Engineer: Which surface does this 94-residue minibinder cover? Its target is an ArnR1-like winged helix-turn-helix domain-containing protein from Methanosarcinales.

Target: MGNMRRGKLEIIVDILNVVRKSDATKTAIVYNANLNFNRANQYLIMMMCIGLVEKDINKYSITDLGSEYLHKINDVNMMFSLENNSF

Starting binder: SLEEIEKEIEKELKKLAKLKPGSKEFKKQIEKIEKLLFKKFKLEKREKGGPISASEADREYEKALGSLIIMAASFGPRETADAVVDEAMKIIEQ

Structure prediction before any mutation:
Amino acid sequence: MGNMRRGKLEIIVDILNVVRKSDATKTAIVYNANLNFNRANQYLIMMMCIGLVEKDINKYSITDLGSEYLHKINDVNMMFSLENNSF
Amino acid sequence: SLEEIEKEIEKELKKLAKLKPGSKEFKKQIEKIEKLLFKKFKLEKREKGGPISASEADREYEKALGSLIIMAASFGPRETADAVVDEAMKIIEQ
């Protein structure tokens, strides 16, 4: 009986997709990325620190680096899907 | 040289994938790769000529963590990538 939760990289992608579509409050990120307040705060602090998102007053927006990161992660996931489908 | 550092980073990433997530050895390996990524940055900056400020160096260490997450995502075990994200959060929360 395993724990069927999202991977942590997938959580980063979900947050990036939320803020890519429109600037978002922490509350909107919690709802749309299916997180709780504590987890959203942990991820947003880390993501701001490494430069994927930026905060203006109470809204988070994606940076150019965040957009590149999202693109690279999607390419990696595409490669995994191709390899797994071969087995 | 940059080529030598890039090869060393690849070797150390392969070692990371074999270590137990959350172990002392795993944490030390992340720190080692982080330092290699920063050494690579310094060589790239030196070839283009320019000083590195203290705040610029701090930002490049943080970017190295982001680069490490991407590179770990390229390896087979998703467990390793998740562990790298966990260690990055711990480092940043300090």
């Amino acid at each position: 009986m395993g724990n069927m939760r999202r991977g942590k990289l997938e959580i980063i992608v979900d947050i990036l997709n939320v803020v890519r579509k429109s600037d978002a409050t922490k509350t909107a990120i919690v709802y749309n990325a299916n997180l709780n307040f504590n987890r959203a705060n942990q991820y947003l602090i880390m993501m701001m620190c490494i430069g994927l998102v930026e905060k203006d007053i109470n809204k988070y927006s994606i940076t150019d680096l965040g957009s590149e990161y999202l693109h690279k992660i999607n390419d990696v996931n595409m490669m995994f899907s191709l390899e797994n489908n071969s087995f | 040289s940059l080529e030598e550092i890039e090869k060393e980073i690849e070797k150390e990433l392969k070692k990371l994938a074999k270590l137990k997530p959350g172990s002392k050895e795993f944490k030390k390996q992340i720190e080692k790769i982080e330092k290699l990524l920063f050494k690579k940055f310094k060589l790239e900056k030196r070839e283009k000529g320019g000083p590195i400020s203290a705040s610029e160096a701090d930002r490049e260490y943080e970017k190295a963590l982001g680069s490490l997450i991407i590179m770990a995502a390229s390896f087979g075990p998703r467990e390793t990538a998740d562990a790298v994200v966990d260690e990055a959060m711990k480092i940043i929360e300090q």

Analyst: A mostly helical face, with largely hydrophobic patches around target M46 and Y69 and a charged region around target K8. Binder helices 3 and 4 lie against it. All structures and binding effects here are computed, not measured. Each trial mutates the parent, the best binder so far.

Engineer: What does I to K at position 70 do?

Analyst: Binder I70, on helix 3, rests against target Y69 and I73. Predicted binding is greatly reduced, and no reliable pose emerges. Lysine probably brings a charge into a patch that suits hydrophobic side chains.

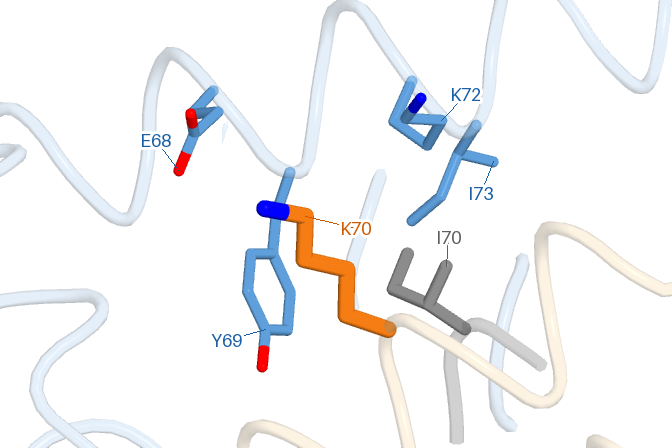
I to K at position 70, old side chain gray and new orange, with target residues including Y69 and I73 in blue. Here and below, any dashes link polar atoms that lie close in one sampled model; the text counts only contacts that most of the models share.

Engineer: And G to K at position 66, with M to F at position 89?

Analyst: Binder G66 makes a backbone hydrogen bond to target Y69, while M89, on helix 4, meets target Y43 and M46. The pair scores far below the parent, with uncertain placement. Lysine may not fit where glycine sits, though neither mutation is isolated.

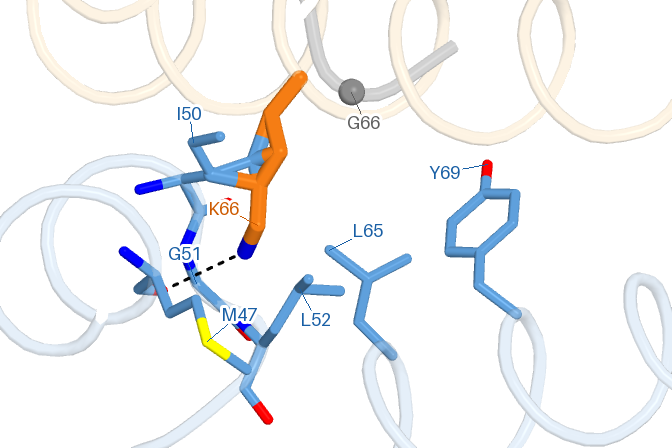
G to K at position 66, near target I50, L65 and Y69.

Engineer: What about I to D at position 69 and I to Q at position 70?

Analyst: Binder I69 grazes target L9 and I50, and I70 covers target Y69 and I73. Predicted affinity decreases sharply. No convincing complex forms, plausibly because polar groups replace hydrophobic cover.

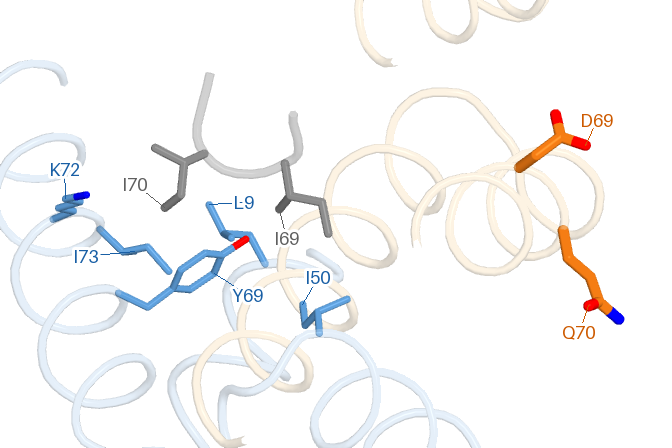
I to D at position 69 and I to Q at position 70, overlaid on the parent's pose by target L9, I50, Y69 and I73.

Engineer: How about G to L at position 76 and R to E at position 78?

Analyst: Binder G76, in a loop, has no lasting target contact, and R78, on helix 4, brushes target E10. These mutations are expected to hurt, and the pose becomes uncertain. Glutamate may repel E10, or leucine may strain the loop.

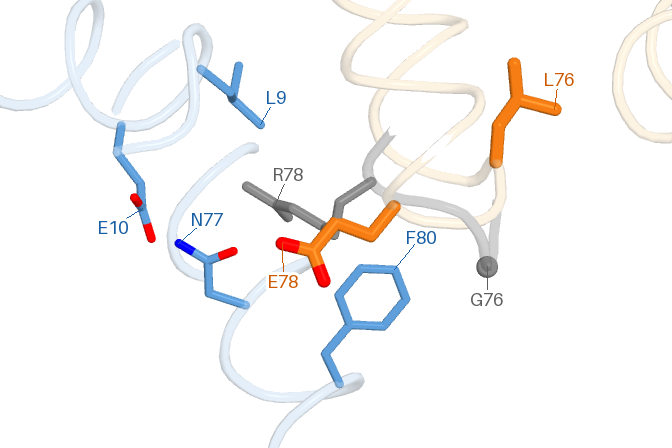
G to L at position 76 and R to E at position 78, overlaid on the parent's pose near target E10 and F80.

Engineer: What follows from I to Y at position 70 and S to W at position 74?

Analyst: Binder I70 touches target Y69 and I73, while S74, a turn along, hardly reaches target V76 and F80. Predicted binding is improved, making this the parent. Y70 lies against target Y69 and K72, hydrogen-bonding to the latter, and W74 covers target V76 and M79. The rings probably bury more surface, but their contributions cannot be separated.

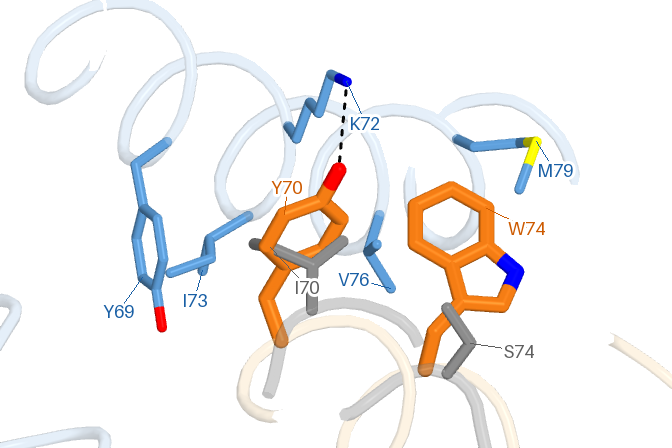
I to Y at position 70 and S to W at position 74, with target Y69, K72, V76 and M79.

Engineer: And E to I at position 62, with W to S at position 74?

Analyst: Binder E62, on helix 3, contacts target C49, and W74 covers target V76 and M79. This scores below the parent. I62 reaches target C49 and I50, S74 touches target K72, and binder Y70 loses its hydrogen bond. Losing tryptophan's cover may outweigh any gain.

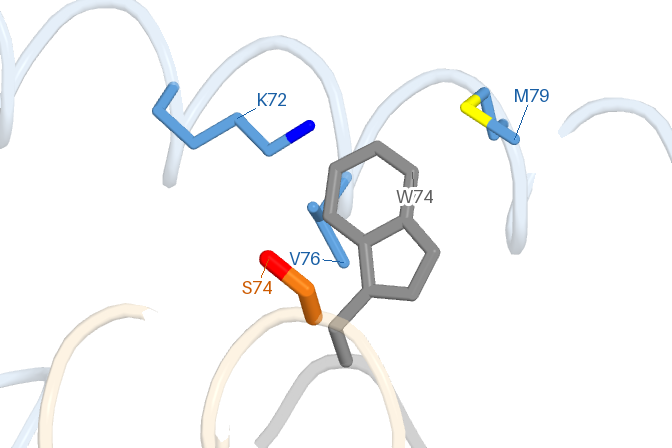
W to S at position 74, beside target K72, V76 and M79.

Engineer: What of R to E at position 46 and M to F at position 89?

Analyst: Binder R46, on helix 2, makes no stable target contact, while M89 now meets target Q42, Y43 and M46. Predicted affinity decreases. Binder E46 also stays off the target, F89 keeps the same neighbours, and E62 loses target C49. These contacts offer no clear explanation.

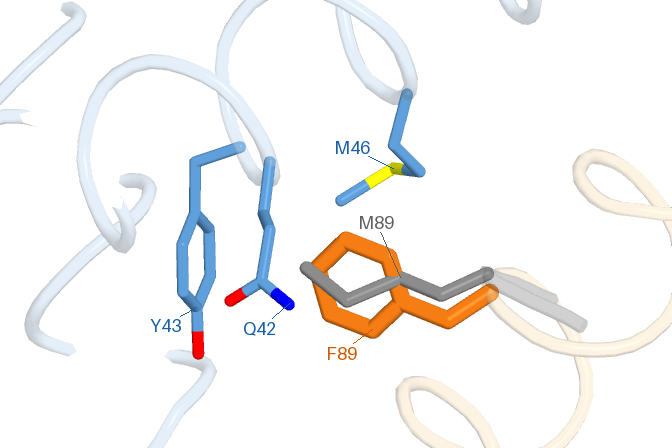
M to F at position 89, with target Q42, Y43 and M46.

Engineer: And S to D at position 67, with M to F at position 89?

Analyst: Binder S67, on helix 3, has no consistent partner, and M89 touches target Q42, Y43 and M46. This scores above the parent and replaces it. D67 forms a salt bridge with target K72, while F89 keeps methionine's neighbours. Since the previous trial also has F89, the difference probably lies in the accompanying mutations.

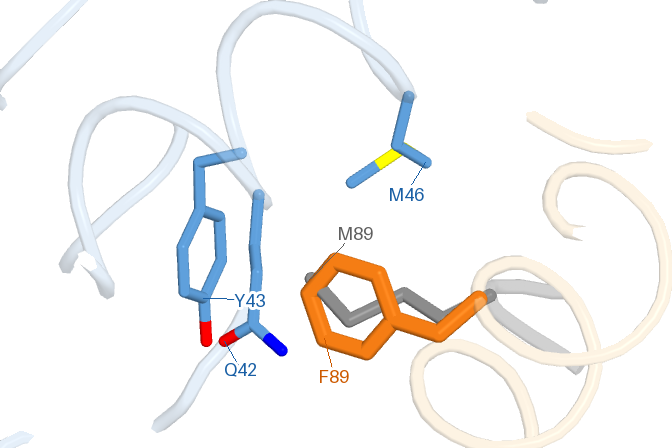
M to F at position 89, beside target Q42, Y43 and M46.

Engineer: What does D to T at position 82 do?

Analyst: Binder D82, on helix 4, sits against target K8 and hydrogen-bonds to its backbone. Predicted binding is severely reduced, with no dependable pose. Threonine probably cannot reproduce the carboxylate's hold on that backbone.

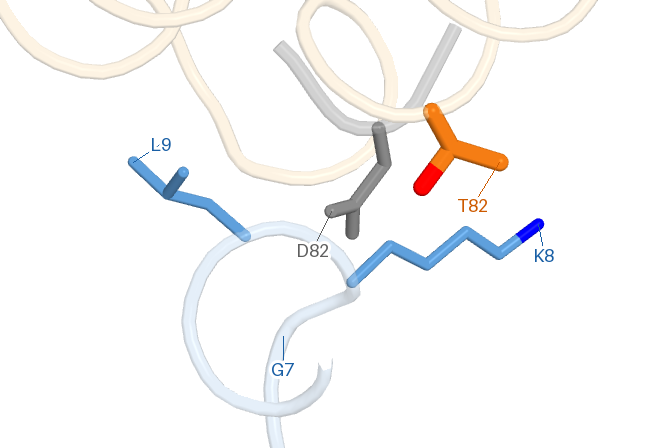
D to T at position 82, overlaid on the parent's pose by target G7, K8 and L9.

Engineer: And L to F at position 65?

Analyst: Binder L65, on helix 3, leans on target I50. The mutation is expected to hurt badly. F65 finds no steady target contact, and binder D67 loses its salt bridge. The rigid ring may not fit leucine's space.

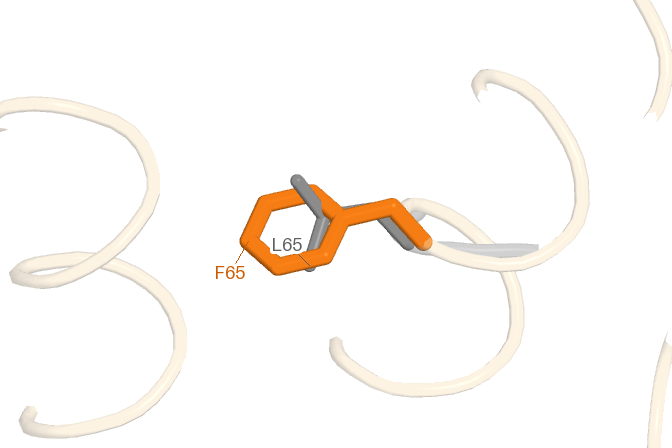
L to F at position 65, with the parent overlaid on the new pose and no target residue close enough to draw.

Engineer: How about I to Y at position 69 and F to Q at position 89?

Analyst: Binder I69 now presses on target L9, and F89 on target Q42, Y43 and M46. The variant scores far below the parent and cannot be placed confidently. Crowding by tyrosine or lost hydrophobic packing at 89 could be responsible.

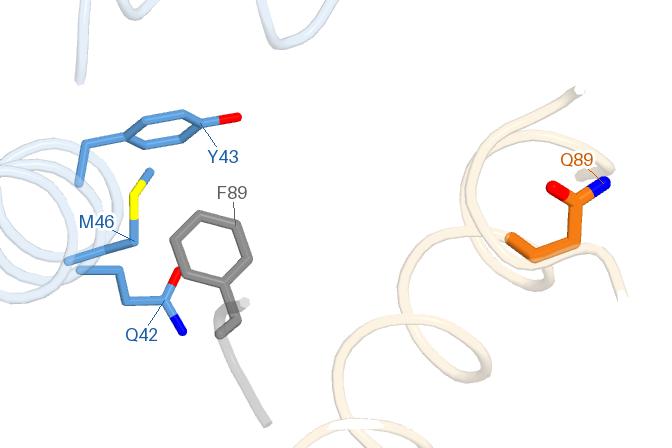
F to Q at position 89, overlaid on the parent's pose near target Q42, Y43 and M46.

Engineer: What about R to N at position 78 and F to D at position 89?

Analyst: Binder R78 now touches target G7 and forms a salt bridge with target E10, while F89 covers the target's M46 patch. Predicted affinity decreases steeply, leaving the pose unresolved. Asparagine gives up the charge pair, and aspartate is probably costly to bury.

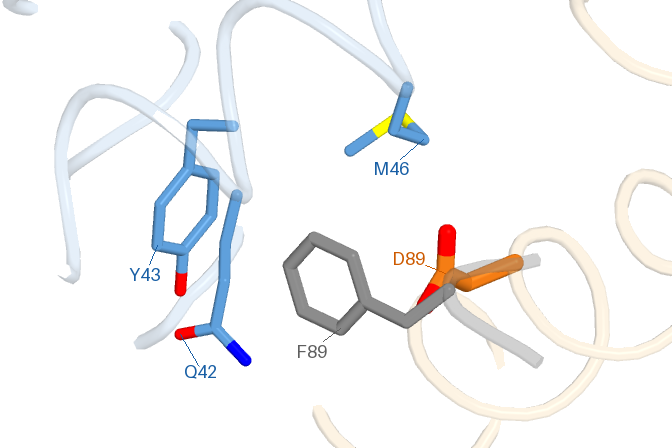
F to D at position 89, with target Q42, Y43 and M46.

Engineer: And E to M at position 62?

Analyst: In this parent, binder E62 rests on target I50. Predicted affinity increases, and the mutation carries forward. M62 contacts both target C49 and I50, although binder D67 loses its salt bridge. A flexible, nonpolar chain likely suits this patch better than a carboxylate.

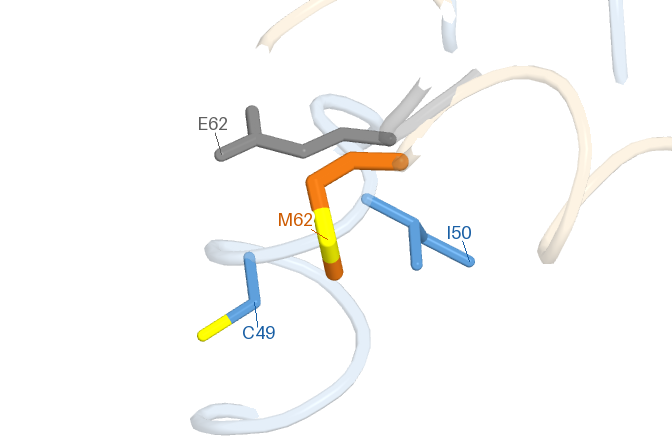
E to M at position 62, beside target C49 and I50.

Engineer: What of R to Y at position 78 and F to W at position 89?

Analyst: Binder R78 engages target G7 and E10, and F89 meets target Q42, Y43 and M46. Predicted binding is greatly reduced, without a trustworthy pose. Removing the salt bridge, overfilling the patch with tryptophan, or both could explain it.

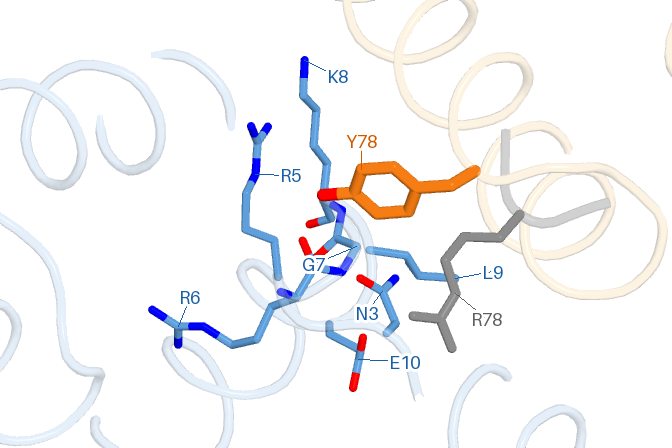
R to Y at position 78, overlaid on the parent's pose near target G7 and E10.

Engineer: And Y to F at position 70, with F to M at position 89?

Analyst: Binder Y70 lies against target Y69, K72 and I73, and F89 against target Q42, Y43 and M46. The pair scores below the parent. Both replacements keep those neighbours and F70 adds target V76, but binder M62 loses target I50. The hydroxyl at 70 or the ring at 89 may matter, and the contacts do not settle which.

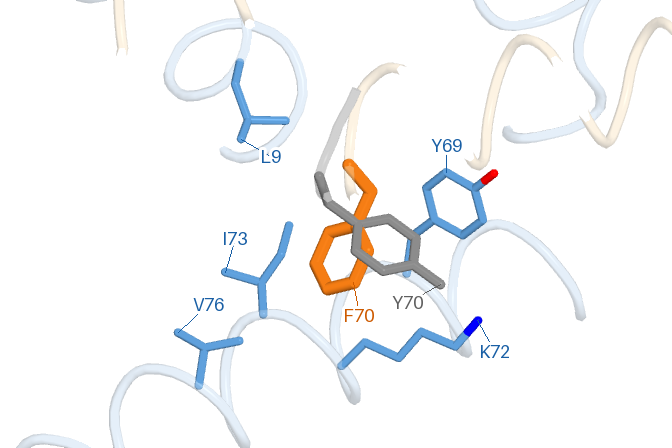
Y to F at position 70, with target Y69, K72, I73 and V76.

Engineer: How about D to N at position 67 and D to E at position 82?

Analyst: Binder D67 now only skims target Y69, while D82 holds the backbone of target K8. Predicted affinity decreases sharply. The pose shifts, N67 grazes target L65, and binder G66 loses its hydrogen bond. E82 keeps the K8 bond but approaches target E10, so its extra length may bring repulsion and displace the binder.

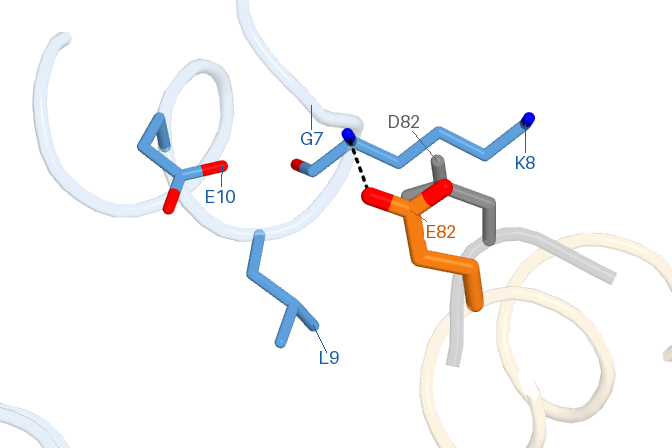
D to E at position 82, near target K8 and E10.

Engineer: What about Y to F at position 70 and D to Q at position 86?

Analyst: Binder Y70 contacts target Y69, K72 and I73, and D86, on helix 4, forms a salt bridge with target K8. This is expected to hurt severely, and no reliable pose remains. F70 keeps a pose in its other trial, which suggests the lost charge matters, without isolating it.

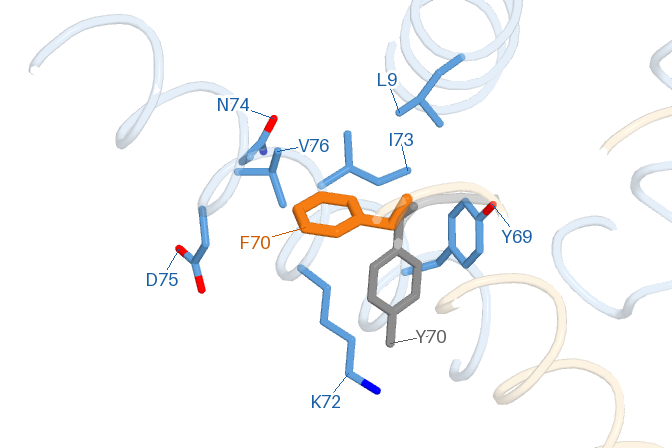
Y to F at position 70, overlaid on the parent's pose by target Y69, K72 and I73.

Engineer: Which design is best overall?

Analyst: The one carrying M62, D67, Y70, W74 and F89, whose predicted binding is greatly improved over the start.

Its sequence: SLEEIEKEIEKELKKLAKLKPGSKEFKKQIEKIEKLLFKKFKLEKREKGGPISASEADREYMKALGDLIYMAAWFGPRETADAVVDEAFKIIEQ

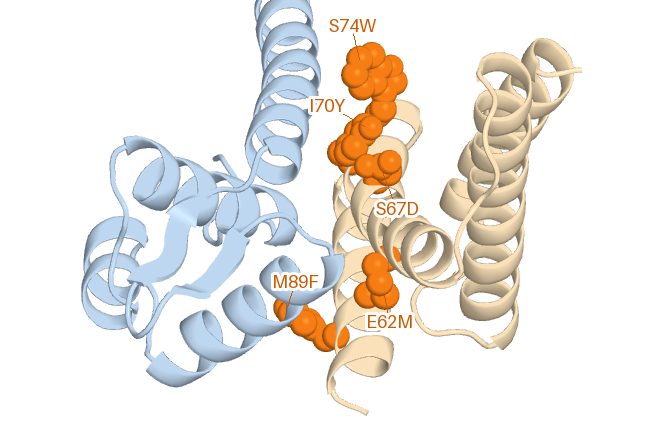
The final complex, target pale blue and binder pale orange, with side chains that differ from the start as orange spheres.

Engineer: What does this target want from a binder?

Analyst: The predictions favor well-fitted hydrophobic cover. On helix 3, that means methionine at 62 against target C49 and I50, aliphatic residues at 65 and 69, and Y70 with W74 along the target helix from Y69 to M79. Binder G66 supplies a backbone hydrogen bond. On helix 4, F89 and I92 cover target M46.

They also favor precise polar partners: binder R78 for target E10, and binder D82 and D86 for the backbone and charge of target K8. They disfavor lysine at 70, phenylalanine at 65 and threonine at 82. Paired mutations argue, less directly, against bulk at 66, polar residues at 69 or 89, and a longer acid at 82.